# Shaping an antibody against a tRNA-binding domain

The starting design was an antibody Fv that sat across several loops of its target, the tRNA-binding domain of the phenylalanine–tRNA ligase beta subunit from Helicobacter hepaticus. All structures and mutation effects described here were computed from models of the interface, and none was measured.

Target sequence: LKMPQKVVVGKILSLTPHPDADKLNVCKVSIGSQELQIVCGANNVKANQYVAVALEGAVIPHTKSGEIVIKQTNLRGIESCGMLCSSVELGLPKINDGIMVLDSTAGHLELGVELG

Starting design: VH: EVQLLESGGGLVQPGGSLRLSCAASGFTVSEYGMSWVRQAPGKGLEWVSSIDDQRGTTYYADSVKGRFTISRDNSKNTLYLQMNSLRAEDTAVYYCARIDGYEFSPDYALAVWGQGTTVTVSS VL: QAVLTQPASLSASPGASASLTCTLRSGLNVRRAMIYWYQQKPGSPPQYLLRYYSDSEKQQGSGVPSRFSGSKDASANAGILLISGLQSEDEADYYCMIDHKNLLVFGGGTKLTVL

Modelled complex:
């Protein structure tokens, strides 16, 4: 399966509930070289997870809205600079209920490395 | 073509029960949030219940909590509203609606509506 | 106290503009709410018009003419639906809605008469 470009390994450093949207969390996500604020509505986000981070310009093929290009946006007034992807959105089989959580038990995930 | 068609309304005595159905066509019901909204004769819109698209989490207005149950049957592509312990104030046209947003921006827009089914609770 | 308050009726002339208000009760802040608007004509289900959070975060419903727009008046704690260039077909009931703690709440509706 071919992975979209600009989807990299990230780590959720922390998260707080979005003040104005009960289903959203404001996540601080490291991709190694920088930390990004990403707003996410998945119910399985937790600190210290390794995740698939779509950076600005990534083309994500299988969202509910179809193919989308990731851009900086506002979600109920909070800036979001990327997307935490599900496996299905990336064209992979369903792995989680929510965002794809990368298997860290192998012990060697490098932040910022493209998944494809 | 996206369509919603409600059925199951009718005349029922207080304390009775009815199950409303909302048959969806042109889309997969489990991929969207869905809602029931009612409108009493000559009155405004009142949200009744919603079910979300991924976890199937259900939400209810205080006026129906404990009496009404929203559910869906994905094999029949149908949303349901089980209404128990019905009261005269539940008399209304009941609409099924699809919630059309959900990705980066939670969106509760009720963008697709059915034609409604009438429930009359009268002794 | 109602969560959302709308005037029961409003009249305006063809070609003019109508400004429909949706006031949030005290304790809620319109600046932090997404305001949804619906139109309903007699005998028909409602139709989604638009939603408005800010000028950078808004959406027009499918097929809804651009003469319908949303805004907010923060000093009045109100969402606003503006209808410019009024046409006779705009005579309808208009409802605002918000989401709050995953619950949806409608206003009581405004009947717009185009004279």
């Amino acid at each position: 399966l071919k992975m979209p470009q600009k989807v990299v390994v990230g780590k959720i450093l922390s998260l707080t509930p979005h003040p104005d949207a009960d289903k959203l969390n404001v996540c601080k996500v490291s991709i190694g070289s920088q930390e990004l604020q990403i707003v996410c509505g998945a119910n399985n986000v937790k600190a210290n997870q390794y995740v698939a981070v779509a950076l600005e310009g990534a083309v994500i093929p299988h969202t509910k809205s179809g193919e989308i290009v990731i851009k900086q946006t506002n979600l109920r007034g909070i800036e979001s600079c990327g997307m935490l992807c599900s496996s299905v959105e990336l064209g992979l089989p369903k792995i989680n209920d929510g965002i794809m959580v990368l298997d860290s038990t192998a012990g060697h995930l490098e932040l910022g490395v493209e998944l494809g | 073509e996206v369509q919603l068609l409600e059925s199951g309304g009718g005349l029922v005595q207080p304390g009775g029960s009815l199950r409303l159905s909302c048959a969806a066509s042109g889309f997969t019901v489990s991929e969207y949030g869905m809602s029931w909204v009612r409108q009493a004769p000559g009155k405004g819109l009142e949200w009744v219940s919603s079910i979300d698209d991924q976890r199937g989490t259900t939400y209810y207005a205080d006026s129906v909590k404990g009496r009404f149950t929203i559910s869906r049957d994905n094999s029949k592509n149908t949303l349901y509203l089980q209404m128990n312990s019905l009261r005269a104030e539940d008399t209304a046209v009941y609409y099924c609606a699809r919630i059309d947003g959900y990705e980066f921006s939670p969106d509760y827009a009720l963008a697709v509506w059915g034609q409604g089914t009438t429930v009359t609770v009268s002794s | 106290q109602a969560v959302l308050t709308q005037p029961a009726s409003l009249s305006a002339s063809p070609g003019a503009s109508a400004s429909l208000t949706c006031t949030l009760r005290s304790g809620l802040n319109v600046r932090r709410a997404m305001i949804y608007w619906y139109q309903q004509k007699p005998g028909s289900p409602p139709q989604y018009l638009l939603r408005y959070y800010s000028d950078s975060e808004k959406q027009q419903g499918s097929g809804v003419p651009s003469r319908f727009s949303g805004s907010k008046d923060a000093s009045a704690n109100a969402g606003i639906l503006l209808i410019s260039g009024l046409q006779s077909e705009d005579e309808a009931d208009y409802y605002c809605m918000i989401d709050h703690k995953n619950l949806l709440v409608f206003g009581g509706g405004t009947k717009l008469t185009v004279l």

Antibody residues carry H: for the heavy chain or L: for the light chain, and target residues have no prefix. Numbering runs sequentially along each chain.

The heavy chain held two target lysines through salt bridges, H:Asp52 with Lys23 and H:Asp53 with Lys64, while H:Phe104 in CDR-H3 rested against Ile68 and Met83. The light chain gathered around Arg76, which paired with L:Asp99, hydrogen-bonded to L:Tyr36, and lay against L:Met34 and L:Tyr53. Each new design was built from, and compared with, the best one so far, called the working design.

## CDR-H3 and the light-chain loops

The combination H:Tyr102→Gln/H:Phe104→Met/L:Met34→Tyr/L:Tyr53→Gln was predicted to be deleterious and was set aside. L:Tyr53 had covered Arg76 and Gly77 and hydrogen-bonded to the Arg76 backbone, whereas glutamine found no lasting partner. H:Met104 traded Ile68 and Met83 for Ala42, Ile99 and a backbone bond with Gly41. H:102 remained peripheral, and L:34 stayed against Arg76. Losing the rings at L:53 and H:104 was a plausible cost, though their effects could not be separated.

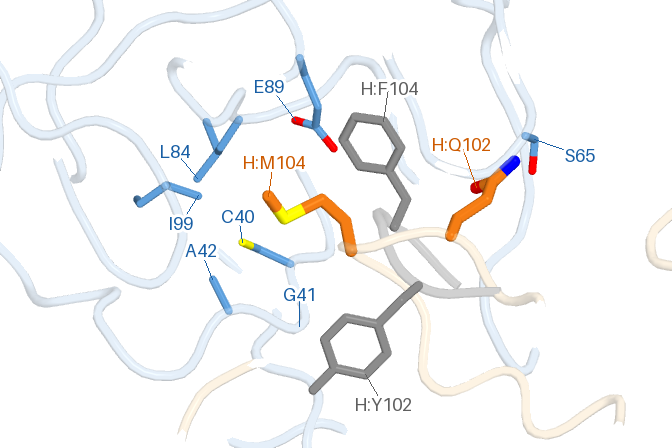
H:Phe104→Met/H:Tyr102→Gln near Gly41, Ala42, Ser65 and Ile99, with the old binder overlaid on the new pose, old side chains in gray, new ones in orange and target residues in blue. The close-ups each come from a single predicted structure, whose polar contacts are dashed; only those that persist from model to model count as bonds in the text.

In CDR-L3, L:Asn102→Asp was predicted to be neutral, and asparagine stayed. Both side chains lay against Lys23, but the new negative charge formed no salt bridge with it and sat near Asp22. Any attraction to the lysine may have been offset by that neighboring acid.

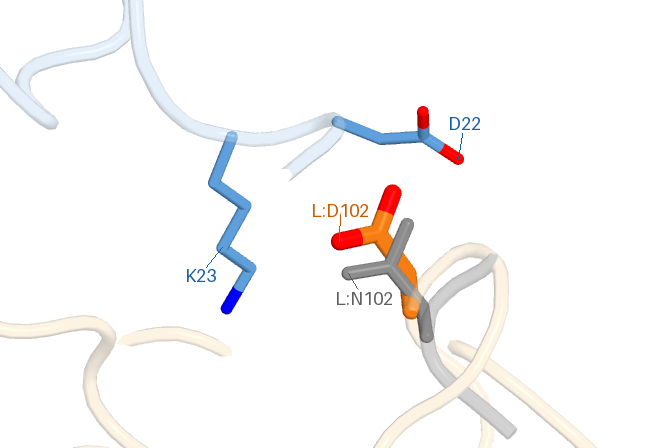
L:Asn102→Asp beside Asp22 and Lys23.

With H:Glu103→Tyr, predicted affinity was higher, and the mutation entered the working design. Glutamate had hydrogen-bonded to the Lys64 backbone, but it had also placed a negative charge near Glu89. Tyrosine only grazed Gly41 and Ala42, while H:Arg55 gained a bond to the Asn43 backbone. With so little contact from the ring, relief of charge repulsion seemed the likelier explanation.

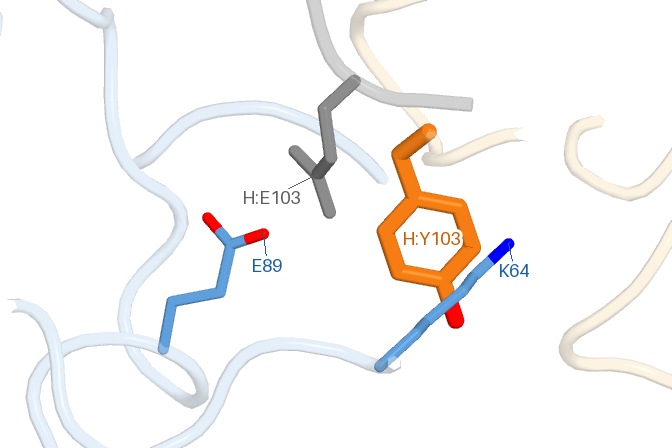
H:Glu103→Tyr with Lys64 and Glu89, the old binder superimposed on the new pose.

H:Tyr102→Asn/H:Phe104→Ser/L:Tyr53→Gln/L:Asp99→Glu gave much lower predicted affinity and was dropped. In the working design, H:Phe104 had settled among Cys40, Met83, Glu89 and Ile99, its backbone bonded to Gly41. The small serine reached only Met83 and Leu84. H:Asn102 and L:Gln53 both found backbone hydrogen bonds, and L:Glu99 kept the Arg76 salt bridge, but L:Met34 and L:Tyr36 lost hold of that arginine. The new polar contacts apparently could not make up for the poorer fit.

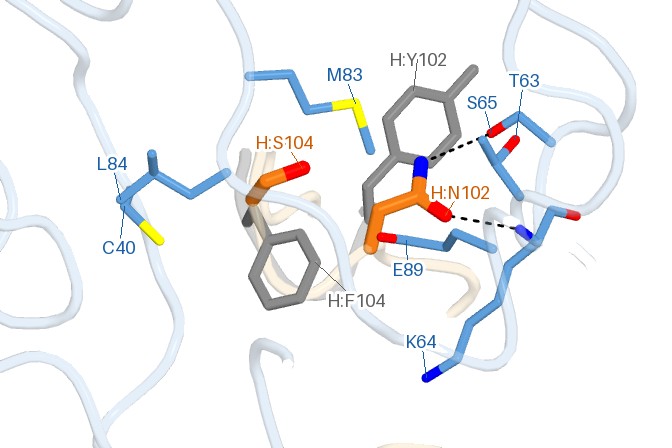
H:Phe104→Ser/H:Tyr102→Asn among Cys40, Thr63, Lys64, Met83 and Leu84.

## Around Lys64 and Asn43

H:Gly101→Asp left predicted affinity essentially unchanged and was not kept. Where glycine had hardly reached Lys64, aspartate formed a salt bridge, although H:Arg55 lost its bond to the Asn43 backbone. Lys64 already had an acidic partner in H:Asp53, so another may have added little.

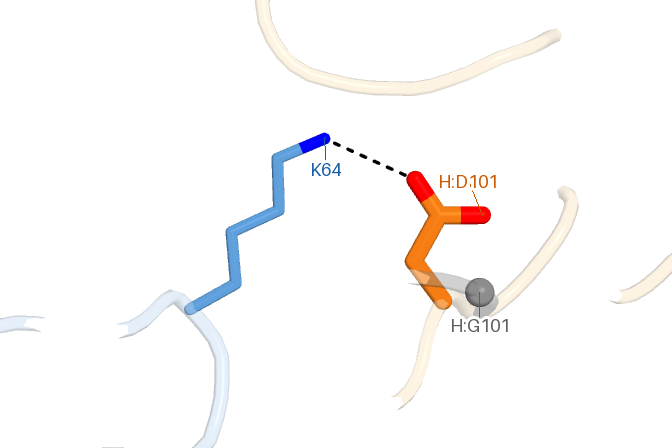
H:Gly101→Asp next to Lys64.

The pair H:Gln54→Ser/L:Lys101→Asp was predicted to be deleterious, leaving the working design as it was. H:Gln54 had hydrogen-bonded to the backbones of Gly41 and Asn43 and to the Asn43 side chain. Serine, presumably too short for those bonds, merely rested against Asn43. Meanwhile, L:Asp101 put a negative charge near Asp22, which the lysine had only brushed. Either mutation could have contributed.

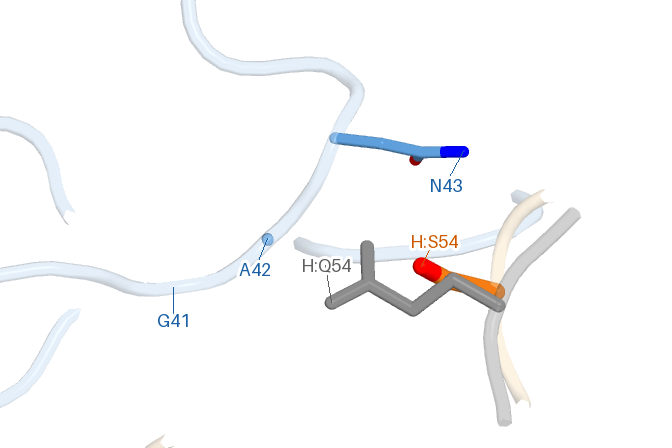
H:Gln54→Ser alongside Gly41, Ala42 and Asn43.

## The Met83 patch and CDR-L2

For H:Arg55→Leu/H:Phe104→Gln/L:Tyr53→Asn/L:Asp99→Gln, predicted affinity was far lower, and none of the mutations was retained. Arg76 lost its salt bridge as L:Gln99 bonded to Asp22 instead. It also lost its bond to L:Tyr36 and most of its contact with L:53. H:Gln104 reached Met83 and the Leu84 backbone but gave up the ring's wider packing, and H:Leu55 could not reproduce arginine's bond to Asn43. The damage was probably spread over both chains.

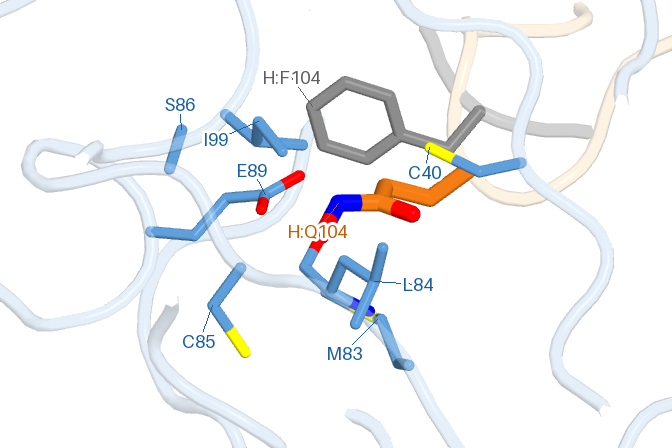
H:Phe104→Gln with Cys40, Met83, Leu84, Glu89 and Ile99.

H:Phe104→Tyr/L:Tyr53→Trp was predicted to be beneficial, and both mutations were carried forward. H:Tyr104 kept Met83 but otherwise shifted to Thr63 and Ile68, while its neighbor H:Tyr103 gained contact with Ile99 and hydrogen bonds to Glu89 and the Ser86 backbone. L:Trp53 gave up the bond to the Arg76 backbone but spanned Asp20 and Arg76. Unlike the earlier substitutions here, these preserved broad aromatic surfaces, which may explain the difference. Neither was tested alone.

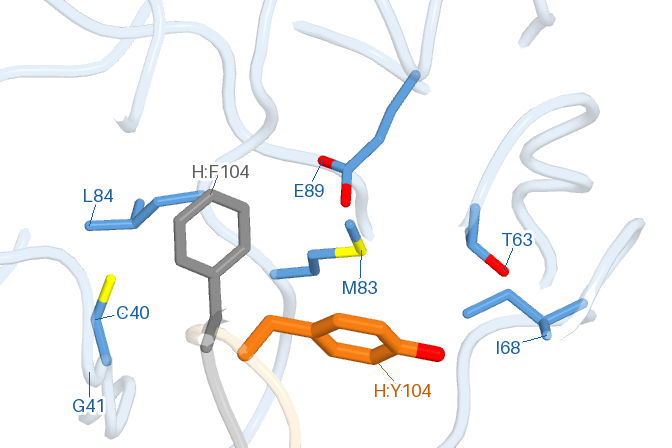
H:Phe104→Tyr among Cys40, Gly41, Thr63, Ile68 and Met83.

## Between the Asp22 loop and Arg76

H:Pro106→Glu raised predicted affinity and joined the working design. Proline had rested on Leu24. Glutamate lay along the whole stretch from Ala21 to Leu24, hydrogen-bonding to the backbones of Asp22, Lys23 and Leu24, while its own backbone bonded to Arg76. Backbone NH groups are good partners for a carboxylate, and these bonds apparently outweighed the nearby charge of Asp22.

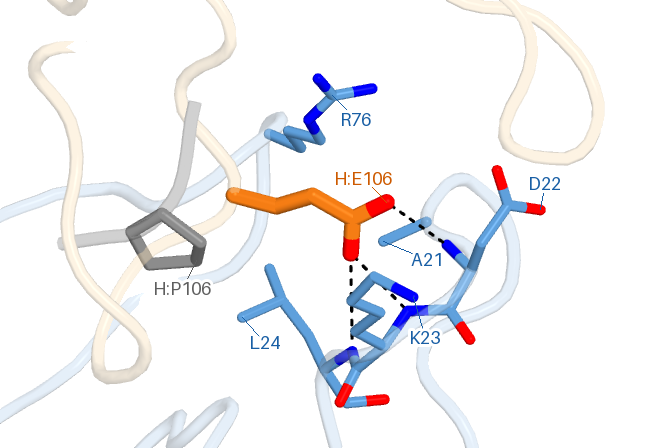
H:Pro106→Glu with Ala21, Asp22, Lys23, Leu24 and Arg76.

L:Asp99→Met was predicted to be strongly deleterious, so aspartate remained. Methionine removed a charge close to Asp22, but it sacrificed the Arg76 salt bridge and made no consistent contact of its own. The bond from L:Tyr36 to Arg76 and the bridge from H:Asp52 to Lys23 also disappeared. This single mutation suggested that L:Asp99 helped organize the interface beyond its own ion pair.

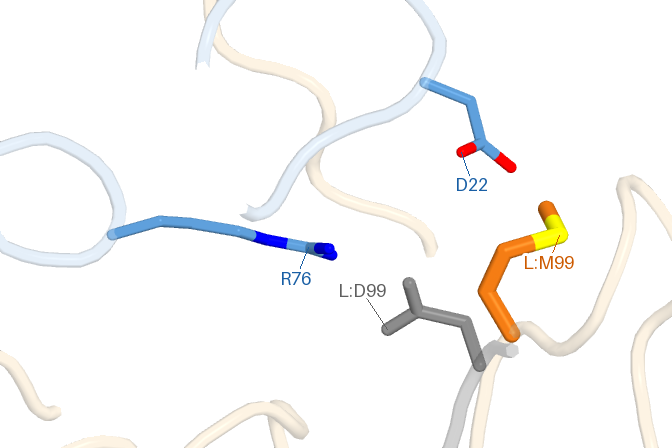
L:Asp99→Met near Asp22 and Arg76.

## The Lys64 and Asn74 loops

Predicted affinity was much lower for H:Glu31→Asp/H:Tyr102→Phe/L:Trp53→Arg/L:Glu57→Asp, which was discarded. The original heavy-chain residues had touched Lys64, and the light-chain pair had flanked Arg76. The mutant could not be placed reliably on the target, so its contacts offered no explanation and its modelled geometry remained uncertain.

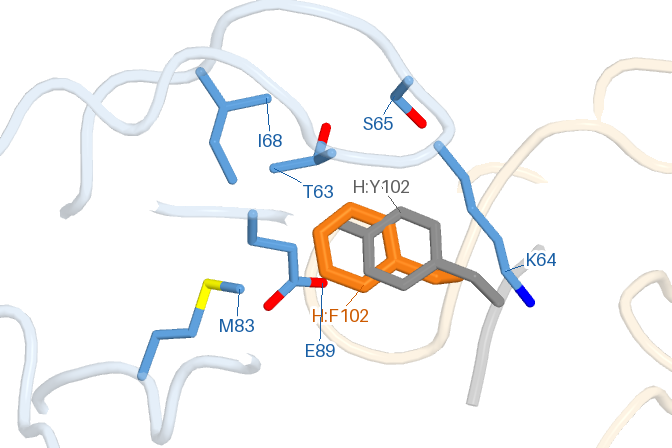
H:Tyr102→Phe with Thr63, Lys64, Ser65 and Ile68.

Predicted affinity was higher for H:Tyr102→Glu/L:Arg32→Lys/L:Ser56→Leu/L:Glu57→Asp, which became the working design. Where tyrosine had simply leaned on Lys64, H:Glu102 hydrogen-bonded to the Thr63 and Ser65 side chains and the Lys64 and Ser65 backbones, despite lying near Glu89. H:Gly101 and H:Tyr103 also engaged this loop.

The light-chain mutations each gave up a polar interaction. L:Lys32 touched Asp20 without the former salt bridge, L:Leu56 replaced a hydrogen bond to Asn74 with packing, and L:Asp57 kept the bond to the Arg76 backbone but lost the one to Gly77. That made H:Glu102 a plausible, though unproven, source of the gain.

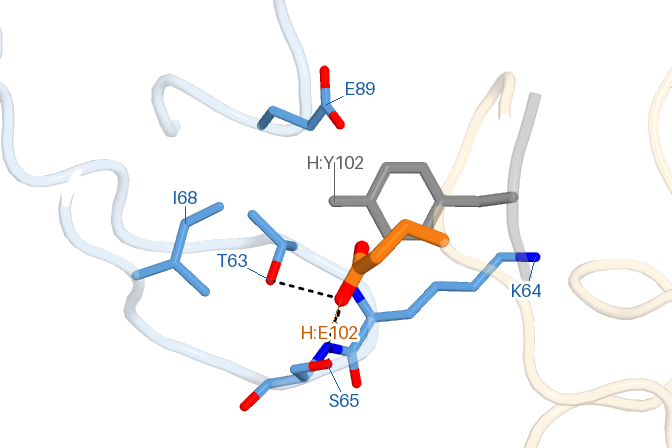
H:Tyr102→Glu beside Thr63, Lys64, Ser65 and Glu89.

## CDR-H3 from Gly41 to Lys23

H:Tyr104→Asn/L:Lys32→His/L:Trp53→Tyr/L:Asn102→Lys was predicted to be deleterious and was not adopted. By then, H:Tyr104 lay against Gly41, Ala42, Ser86 and Gly98, with hydrogen bonds to both glycine backbones. Asparagine only skimmed the surface, and H:Glu102 and H:Tyr103 lost their contacts with Thr63. L:His32 and L:Tyr53 gained bonds to Asp20, and L:Lys102 reached Lys23, but these additions seemingly fell short of what CDR-H3 had lost.

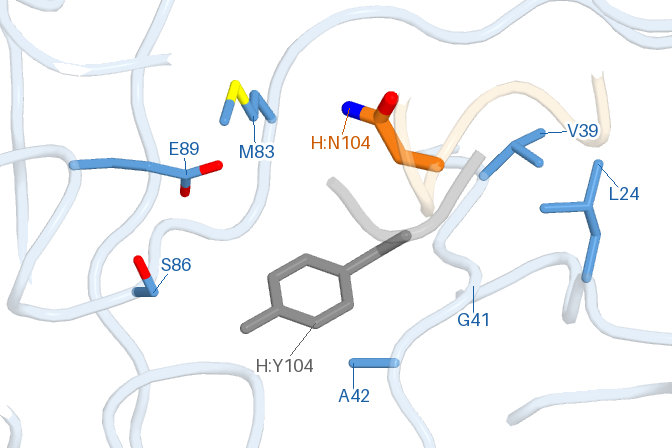
H:Tyr104→Asn among Leu24, Gly41, Ala42, Met83 and Ser86.

With H:Tyr32→Gly/H:Glu106→Tyr, predicted affinity fell sharply, and the working design stood. Glycine removed the ring that had rested on Lys64. H:Tyr106 touched only Lys23, without glutamate's backbone bonds, and the neighboring CDR-H3 residues again let go of Thr63. An aromatic ring looked like a poor substitute for the carboxylate here, although the loss at H:32 could also have mattered.

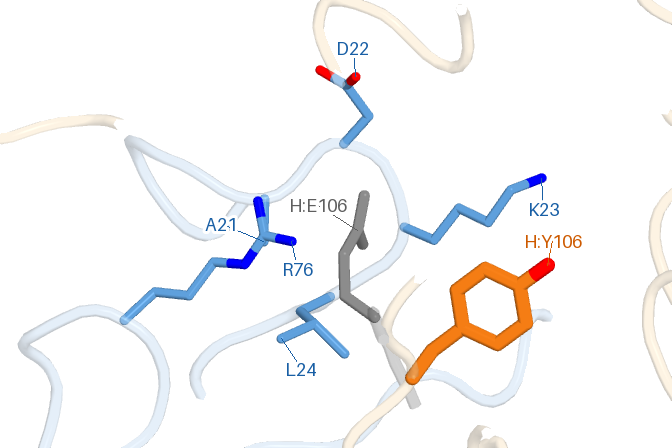
H:Glu106→Tyr beside Arg76 and the loop from Ala21 to Leu24.

## CDR-L3 beside Asp22

L:Asn102→Arg was predicted to be neutral and was not carried forward. Arginine preserved the backbone bond to Asp22, bonded further to that residue's backbone and reached Lys23. The contacts alone did not explain why these additions brought no gain.

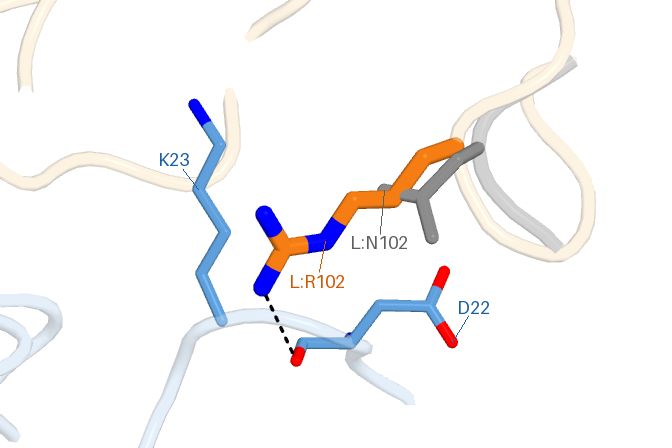
L:Asn102→Arg with Asp22 and Lys23.

Next door, L:Lys101→Ser made little difference to predicted affinity, so lysine stayed. Both residues had only glancing contact with Asp22, consistent with a position at the rim of the interface.

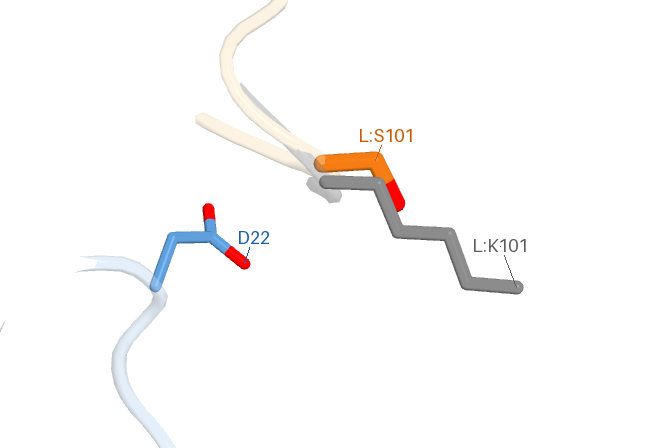
L:Lys101→Ser near Asp22.

H:Tyr32→Lys/H:Tyr108→Thr/L:Asp99→Arg/L:Asn102→Phe was predicted to be strongly deleterious and was set aside. Reversing the charge at L:99 removed its Arg76 salt bridge and placed a positive group beside Lys23. H:Lys32 bonded to the Lys64 backbone, but H:Glu31 and H:Gly101 lost their bonds to that residue. H:Thr108 lost only faint contacts, and L:Phe102 kept the backbone bond to Asp22. Given the earlier methionine result, L:Arg99 was the leading suspect, even though H:Glu106 picked up a salt bridge to Arg76.

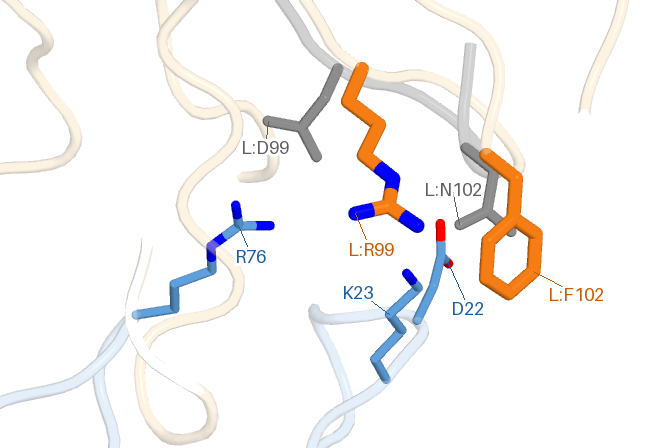
L:Asn102→Phe/L:Asp99→Arg with Asp22, Lys23 and Arg76.

## The whole interface

The best design overall carried H:Tyr102→Glu/H:Glu103→Tyr/H:Phe104→Tyr/H:Pro106→Glu and L:Arg32→Lys/L:Tyr53→Trp/L:Ser56→Leu/L:Glu57→Asp. Its predicted affinity was far higher than that of the starting design, and its interface was modelled with confidence.

Final design: VH: EVQLLESGGGLVQPGGSLRLSCAASGFTVSEYGMSWVRQAPGKGLEWVSSIDDQRGTTYYADSVKGRFTISRDNSKNTLYLQMNSLRAEDTAVYYCARIDGEYYSEDYALAVWGQGTTVTVSS VL: QAVLTQPASLSASPGASASLTCTLRSGLNVRKAMIYWYQQKPGSPPQYLLRYWSDLDKQQGSGVPSRFSGSKDASANAGILLISGLQSEDEADYYCMIDHKNLLVFGGGTKLTVL

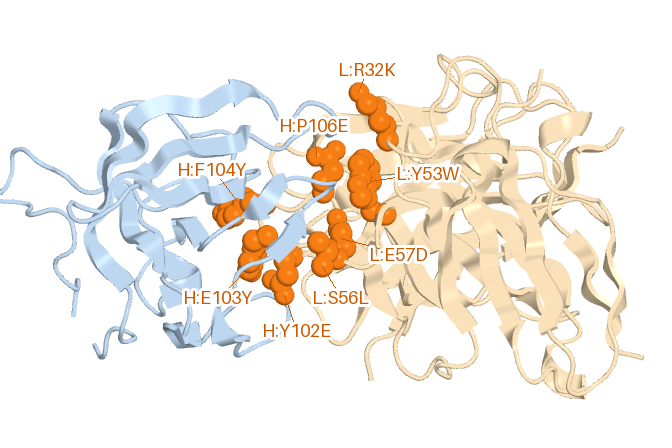
The final complex, with the target in pale blue, the binder in pale orange and side chains that differ from the start as orange spheres.

The predictions favored a binder that enclosed Arg76, with aspartate at L:99, a hydrogen bond from L:Tyr36 and a large aromatic at L:53. Every design that replaced L:Asp99 fared much worse, even the one with glutamate, although only methionine was tested alone.

In CDR-H3, they favored tyrosine at H:103, an aromatic at H:104, and glutamates where a carboxylate could meet loop backbone or hydroxyl groups: clearly at H:106, and more tentatively at H:102. Placement seemed to matter more than net charge, since removing the glutamate at H:103 had helped. H:Gln54 against the Asn43 loop and H:Tyr32 against Lys64 also looked worth preserving.

The changes to avoid were losing the aspartate at L:99 and, judging from combined mutations, putting non-aromatic residues at H:104 or L:53 or giving up the backbone bonds of H:Glu106. Extra charges at H:101 or L:102 offered no predicted advantage, even when they added contacts.